# Minibinder edits against a Flavobacteriales TonB C-terminal domain-containing protein

The target is a TonB C-terminal domain-containing protein from Flavobacteriales: MKKLLIFAVLMTSVNIFSQEAASANQEKIDINNTIYEDIPDKAEFPGGINAFRNNFSQTFKAGKVNGRGQIKSEVRFVVDQQGMITDITTIGENKSMNKEMERAIKAMSKTKWIPAKIDGQPVKFRFKLPITINLEN

The starting design is a 66-residue minibinder: EEEFFDIDDIDDDDDLFIYINLRRDKDGIRYAIAFASKDEVMVFYFESTDDGDDFKLKRIEVYPKR

Here is the predicted structure of the unmutated complex.
């Protein structure tokens, strides 16, 4: 009589790994989409800060600003990874001041800037330049 | 020889990056642009005889902050 009943004991591998999904709180920094503001290797005008000062002082036309007394404004712009100026904006109440600040930065954008870097990698960098003008008439 | 800036009155915080004084009188337009940093104030002085289209740089002064 040949009746062999072989029960193979199957080890049920219950899903024993407690592979908790890795915490979703870990966030990658996307260097290509981040605009940096406070890093040691900031973007630079070619020739450095004194070249920037000289160029800006000869580009900005203070005579185009209308008003009296003290006018405060801030110009913001981004230097991208290729050294190109983008996202020129102004924050201030005087329209002629804002317009002249934007014009001056746009004129300076014809020169390729030196991009900001993190660990030798070019990154986007935002400048925030507060400017105060006193108009004495 | 009226001074456009009292250098001691420029803000010590490094926050004032660019400060401009413009004066218009019978002889023309004079203005100065001060660039403040942590260690110095650099001032560019300009004069013009029209509405600011032909400015001539007259001098540059550098004032240490300390």
């Amino acid at each position: 009589m040949k009746k062999l009943l072989i029960f193979a004991v199957l080890m049920t591998s219950v899903n024993i790994f407690s592979q908790e999904a890795a915490s979703a709180n870990q966030e990658k920094i996307d260097i290509n989409n981040t605009i940096y503001e406070d890093i040691p290797d900031k973007a630079e005008f070619p020739g450095g800060i004194n070249a920037f000062r000289n160029n800006f002082s000869q580009t900005f036309k203070a005579g185009k600003v209308n008003g009296r007394g003290q006018i405060k404004s801030e110009v913001r712009f981004v230097v991208d990874q290729q050294g190109m100026i983008t996202d020129i904006t102004t924050i201030g109440e005087n329209k002629s001041m804002n317009k002249e600040m934007e014009r001056a930065i746009k004129a300076m954008s014809k020169t390729k800037w030196i991009p900001a870097k993190i660990d030798g990698q070019p990154v986007k960098f935002r400048f925030k330049l507060p400017i105060t003008i006193n108009l004495e008439n | 020889e009226e001074e456009f800036f009292d250098i001691d009155d420029i803000d010590d915080d490094d926050d004032l990056f660019i400060y401009i004084n413009l004066r218009r009188d019978k002889d023309g337009i004079r203005y100065a642009i001060a660039f403040a940093s942590k260690d110095e104030v650099m001032v560019f002085y300009f004069e013009s005889t029209d509405d600011g289209d032909d400015f001539k740089l007259k001098r540059i002064e550098v004032y240490p902050k300390r």

Every structure and every effect on binding described here is a computed prediction, not a measurement.

1. E40→W/F44→N on the binder: predicted binding falls relative to the template, the best design so far and here the starting sequence. Both positions lie in binder strand 3. W40 gives up a salt bridge with target R53 and rests against target I49. The F44 ring covers target R53, N54 and S57, whereas N44 packs only against R53 and hydrogen-bonds to R53 and S57. The new contacts seem a poor exchange for a charge pair and a broad ring, though neither edit can be blamed alone.

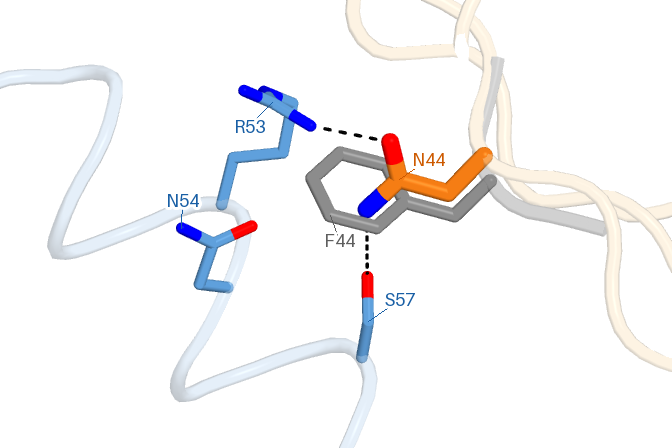
Binder edit F44→N beside target R53, N54 and S57, with the old side chain gray, the new one orange and target residues blue. Here and below, any dashes link polar atoms that lie close in one sampled model; a bond that most other predictions lack is treated as absent in the text.

2. As for I18→M, the binder is predicted to bind about as well as before, and the template is unchanged. In strand 1, I18 lies against target F56 and I131. The longer methionine also reaches target F60, while the backbone hydrogen bond with target P130 shifts to binder F17. Elsewhere, binder Y19 and E40 lose their polar links to target N134 and R53, so gains and losses may cancel.

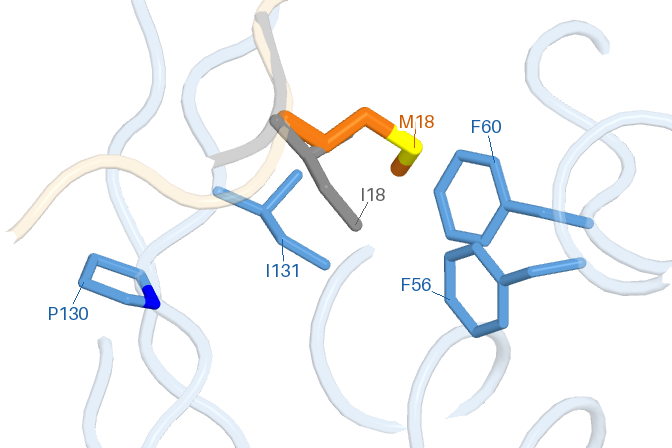
Binder edit I18→M with target F56, F60, P130 and I131.

3. Upon D11→P/F17→L, the complex is predicted to form more readily, and this variant becomes the template. Both edits are in binder loops. L17 touches target L129 as well as P130, the partner of the old phenylalanine, while P11 only grazes target Q70. Binder N21 gains a hydrogen bond to target E136, and binder Y19 loses one to target N134. A better leucine fit or a loop stiffened by proline could each account for the gain.

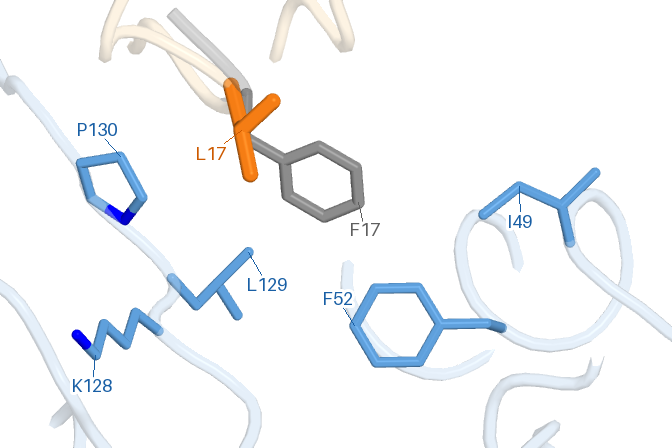
Binder edit F17→L with target I49, F52, K128, L129 and P130.

4. The binder bearing R23→M/F44→I is expected to stick less well than the template and is set aside. In strand 1, M23 still lies against target E136 but cannot form arginine's salt bridge, and binder N21 loses its hydrogen bond to the same glutamate. I44 scarcely reaches target R53, N54 and S57, the helical surface that phenylalanine covers. Either the lost polar links or the thinner packing could be responsible.

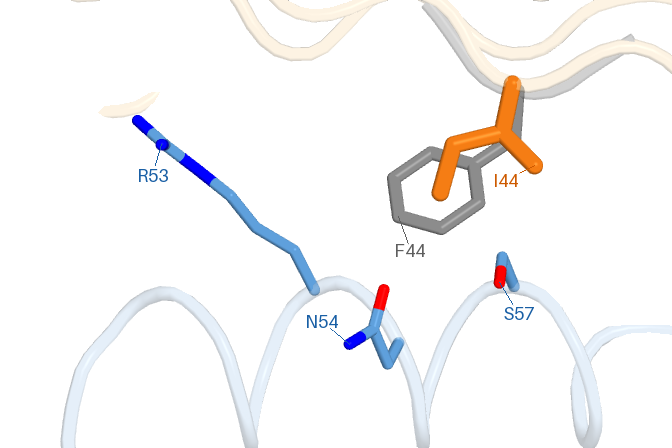
Binder edit F44→I with target R53, N54 and S57.

5. L17→G/N21→K on the binder: predicted binding rises, and both edits are carried forward. In strand 1, N21 hydrogen-bonds to target N134 and E136; lysine instead lies along E136 and forms a salt bridge with it. G17 surrenders most of the contact with target L129 and P130, while binder I20 picks up target I131. The charge pair is a plausible source of the gain, although a flexible glycine may also help the strand settle.

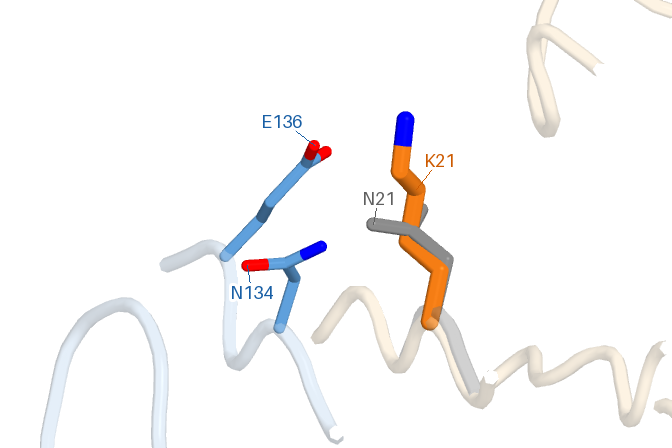
Binder edit N21→K with target N134 and E136.

6. As for M42→I/K65→R, modelled binding ends up about where it was, and neither edit is kept. In strand 3, M42 only brushes target N50 and R53, and isoleucine makes firmer contact with R53. That extra packing appears to count for little. Binder position 65 has no lasting contact with the target as either lysine or arginine.

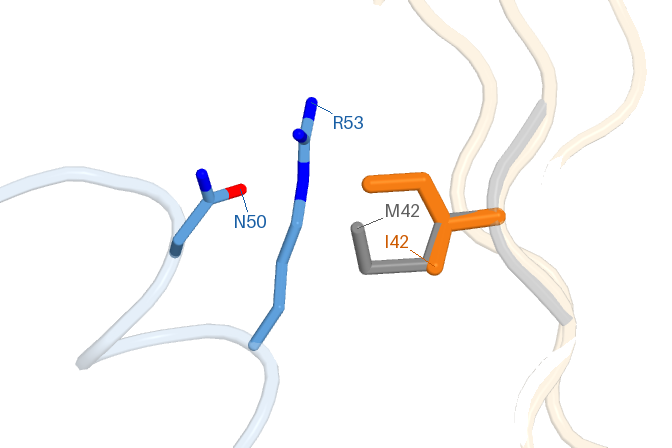
Binder edit M42→I with target N50 and R53.

7. Upon D12→E, the complex is predicted to form as readily as before, so the template keeps D12. The edit lengthens a loop side chain while preserving its charge, and neither form engages the target steadily. A hydrogen bond appears between binder R24 and the backbone of target G63, with no evident benefit.

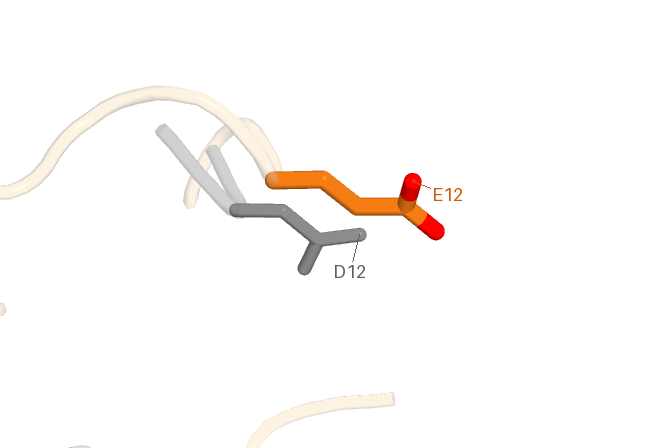
Binder edit D12→E, with no target residue near enough to draw.

8. The binder bearing L22→A is predicted to hold the target less well than the template, so L22 stays. This strand 1 leucine nestles against target A62 and L135. Alanine preserves the backbone hydrogen bonds with target N134 and E136 but is too short to supply the packing. Because the edit stands alone, it suggests that the side chain here contributes something beyond strand pairing.

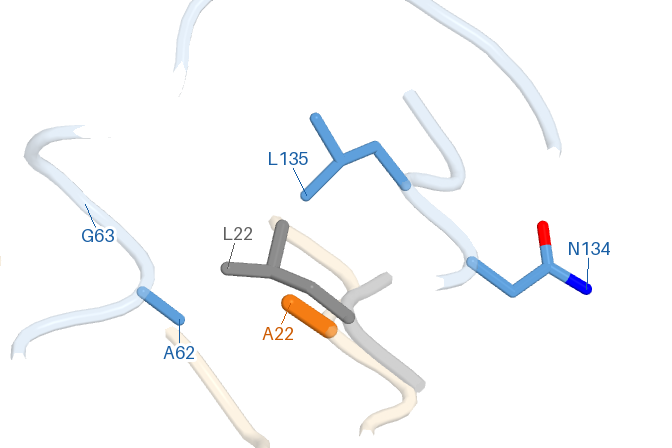
Binder edit L22→A with target A62, G63, N134 and L135.

9. D25→E/F55→P/V62→T on the binder: computed binding goes up, making this the new template. Binder positions 25 and 62, in strands 1 and 4, have no steady target contact before or after, and loop residue P55 only skims target K61. Elsewhere, binder R24 trades its backbone pairing with target E136 for hydrogen bonds to the backbone of target G63 and V65, and binder F46 gains contact with target Q58. The effect may be an indirect adjustment of fit, which the contacts cannot assign to any one edit.

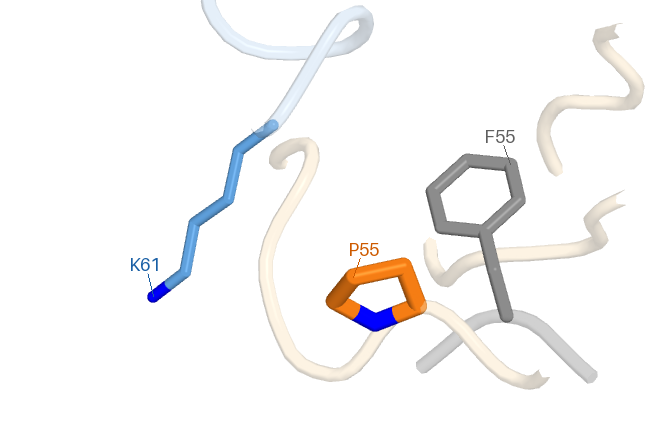
Binder edit F55→P with target K61.

10. As for L16→Y/I20→T, the binder is expected to bind about as well as the template, which stays. At loop position 16, contact moves from target I49 and L129 to P130. In strand 1, the smaller, more polar T20 loses target F60 and I131 but retains I133 and the backbone bonds with T132 and N134. Either this packing is partly dispensable or the tyrosine compensates for it.

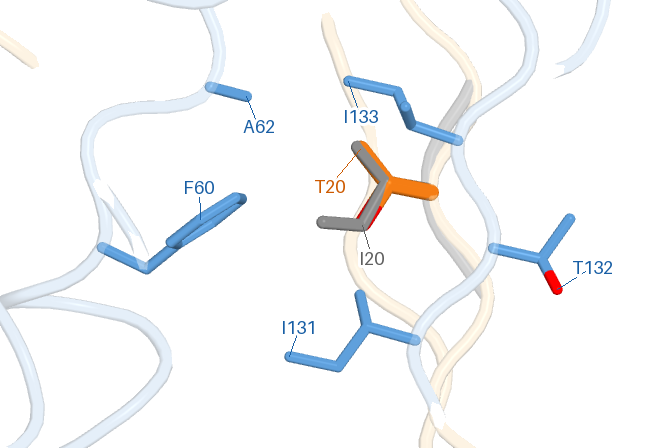
Binder edit I20→T with target F60, A62, I131, T132 and I133.

11. Upon Y31→R/F35→Y/F46→Y, the modelled complex forms less readily, and the edits are dropped. In strand 2, R31 exchanges the ring's contact with target A62 for a hydrogen bond to the backbone of target S57. Y35 stays against target R53 and F56 and adds hydrogen bonds to R53 and S57, while Y46 in strand 3 keeps phenylalanine's partners, target S57 and Q58. Binder I20, R24 and F44 also lose contacts. The added hydrogen bonds may not repay the lost packing and the cost of taking polar groups out of water.

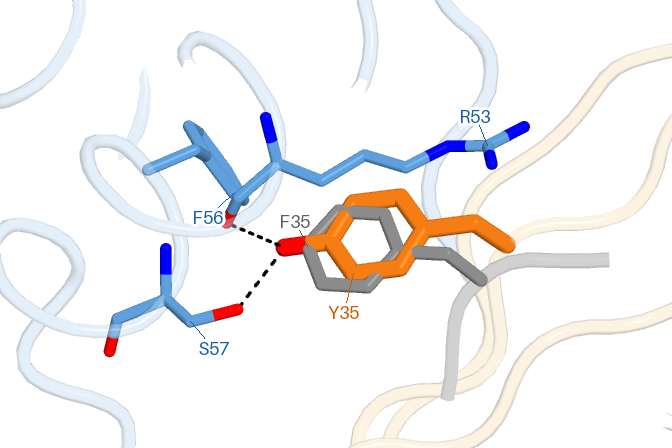
Binder edit F35→Y with target R53, F56 and S57.

12. The binder bearing A32→Y is predicted to stick better than the template and replaces it. Neither residue at this strand 2 position makes steady contact with the target, and the only contact change is a lost hydrogen bond from binder R24 to the backbone of target V65. The contacts do not explain the gain. Tyrosine might brace the binder's own sheet, but that is conjecture.

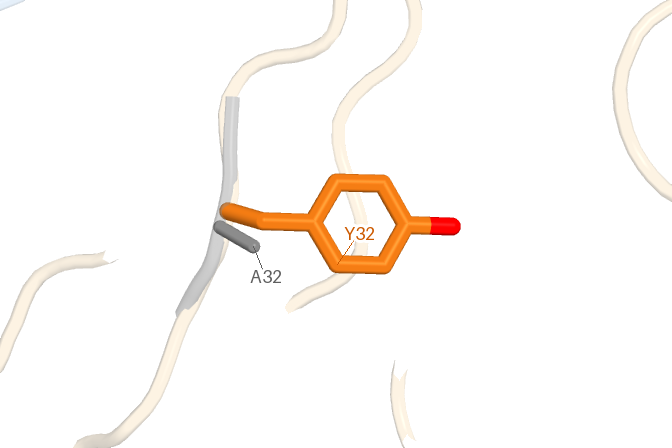
Binder edit A32→Y, with no target residue close enough to show.

13. P64→K on the binder: predicted binding is flat, and P64 remains. Lysine adds a positive charge and frees the backbone in strand 4, but neither residue has a lasting target contact, which is consistent with the neutral result.

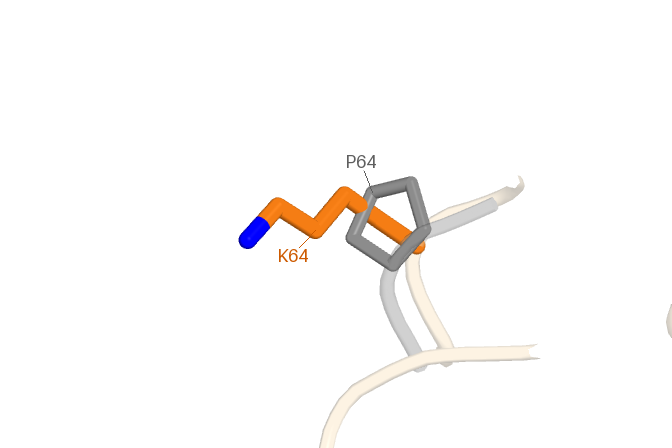
Binder edit P64→K, with no target residue within drawing range.

14. As for R23→H, the binder ends up with much the same predicted affinity, and the template keeps arginine. The salt bridge with target E136 gives way to glancing contact with target E136 and N137. That bridge seems dispensable here, perhaps because binder K21 also pairs with E136. Variant 4 lacks this lysine, so its decline cannot be pinned on F44→I from this result.

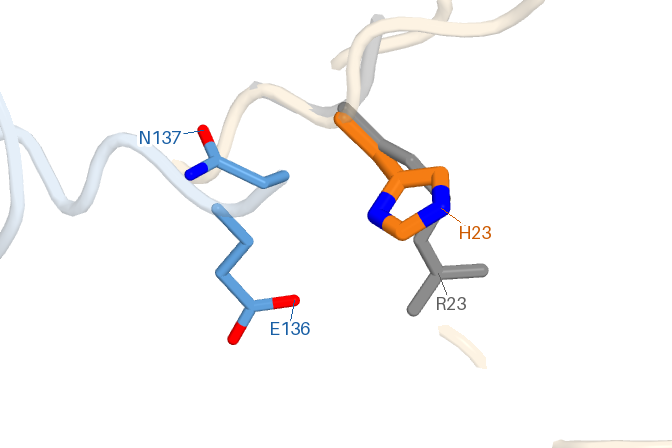
Binder edit R23→H with target E136 and N137.

15. Upon L22→Q/M42→E/F44→S, the complex is expected to form about as readily, leaving the template unchanged. Q22 keeps the strand pairing and the contact with target L135, and replaces packing against target A62 with hydrogen bonds to the backbone of A62 and V65. Unlike alanine, it is long enough to occupy the site. S44 largely withdraws from the target helix and binder F35 loses target F56 and S57, but E42 forms a salt bridge with target R53. The new polar contacts may offset the lost aromatic packing.

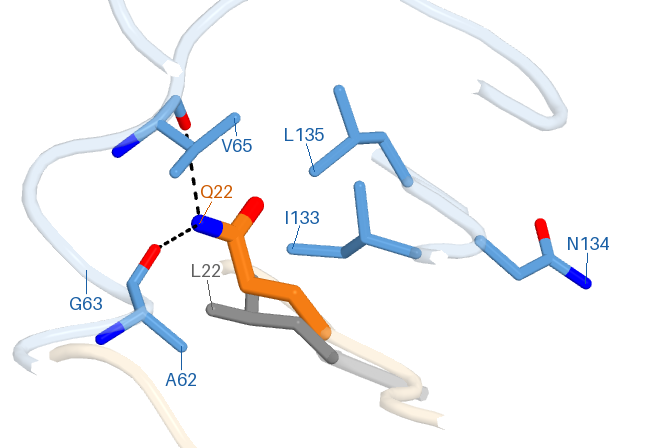
Binder edit L22→Q with target A62, G63, V65, I133, N134 and L135.

16. The binder bearing I18→W is computed to stick worse than the template, so I18 is retained. Tryptophan keeps the backbone pairing and isoleucine's contacts with target F56 and I131, and extends to target F52, R53 and L129. However, binder F35 loses target F56 and S57, and binder F44 loses target R53. The bulky ring probably crowds its neighbours off the helix, so a residue can touch more of the target while the interface as a whole suffers.

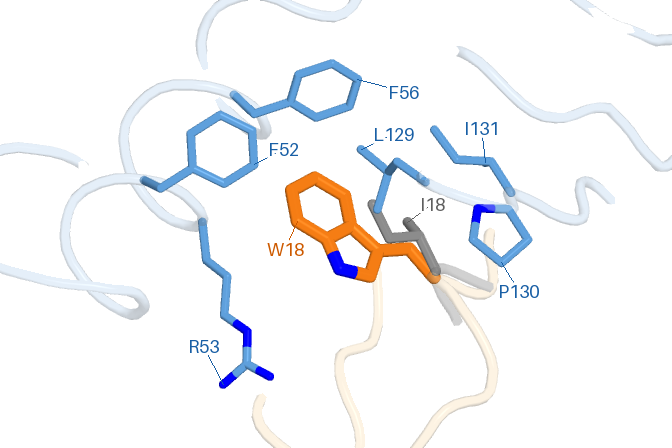
Binder edit I18→W with target F52, R53, F56, L129, P130 and I131.

17. L16→F/L22→P/D54→N on the binder: predicted binding drops sharply, and the variant is discarded. P22 touches target I133 and L135 but loses A62 and the backbone hydrogen bonds with N134 and E136. Binder R23, R24 and D51 also lose their links to target E136, G63 and K64, respectively. In the binder loops, F16 settles against target L129 and P130, and position 54 remains without steady contact. Proline lacks the amide hydrogen needed for strand pairing and is the likeliest cause, though it is not tested alone.

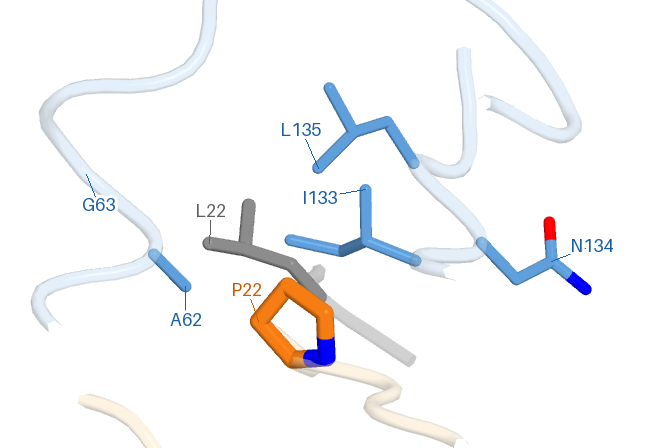
Binder edit L22→P with target A62, G63, I133, N134 and L135.

18. As for M42→I/P64→K, the binder is predicted to bind about as well as before, and neither edit is adopted. I42 again turns a faint contact with target R53 into packing, while binder position 64 stays uninvolved. This agrees with variants 6 and 13 and gives no sign that the edits reinforce each other.

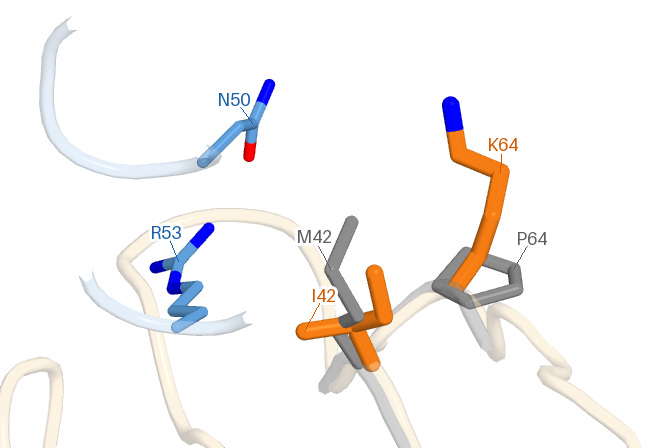
Binder edits M42→I/P64→K with target N50 and R53.

19. Upon D12→E, the modelled complex forms as readily as with the template, which stands. As in variant 7, neither acidic loop residue holds a target contact, and the edits adopted since then do not appear to make its length matter.

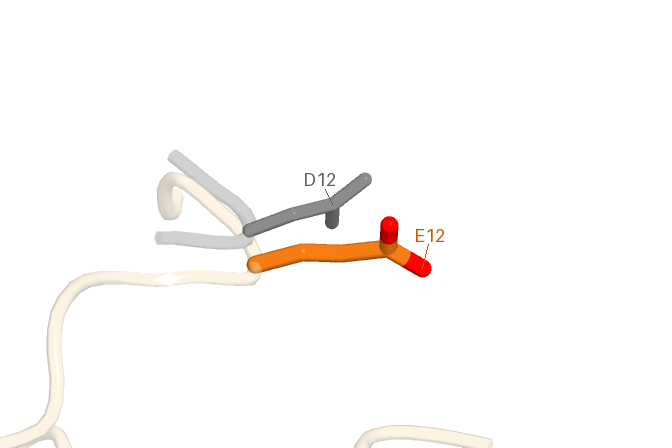
Binder edit D12→E, with no target residue close enough to appear.

The best design overall carries D11→P/F17→G/N21→K/D25→E/A32→Y/F55→P/V62→T, accumulated through variants 3, 5, 9 and 12. It is predicted to bind far better than the starting design, and its interface is modelled with confidence.

Its sequence is: EEEFFDIDDIPDDDDLGIYIKLRREKDGIRYYIAFASKDEVMVFYFESTDDGDDPKLKRIETYPKR

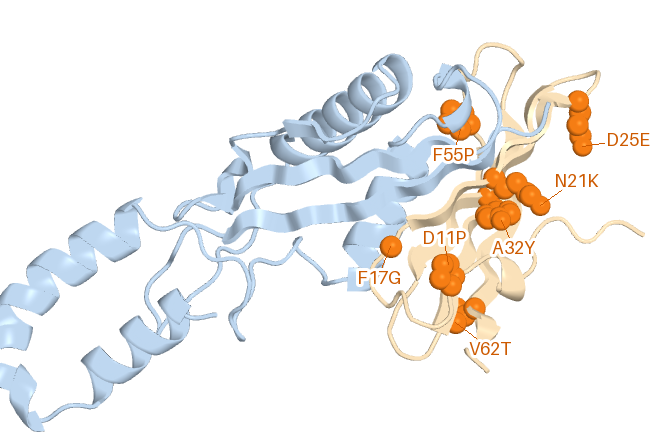
The whole final complex, with the target pale blue, the binder pale orange and side chains that differ from the start as orange spheres.

The predictions favor a binder that pairs a strand with the target's P130–N134 strand, using the backbone of binder positions 18, 20 and 22. Their side chains reach between that strand and the target's helical region. Position 18 suits a medium hydrophobic residue, isoleucine or methionine, against target F56 and I131. Isoleucine at 20 meets target F60, I131 and I133, although threonine is tolerated alongside L16→Y. Position 22 appears to need both an intact backbone amide and enough length to reach target L135, as leucine provides and, in one combination, glutamine.

Around this core, the predictions favor positive charge near target E136, with lysine at binder position 21 and the arginine at 23 then replaceable by histidine. Binder Y31, I33, F35, F44 and F46 provide an aromatic and hydrophobic face over target R53 to A62, and acidic binder D53 pairs with target K61 and K64, though I33 and D53 are never varied. Positions with little or no target contact also deserve attention, as the predicted gain from A32→Y shows.

The predictions argue against proline or alanine at binder position 22, tryptophan at 18, and making 31, 35 and 46 more polar together. They also counsel caution in removing the F44 ring, since the only variant that does so without a predicted loss adds a salt bridge to target R53 and new hydrogen bonds elsewhere.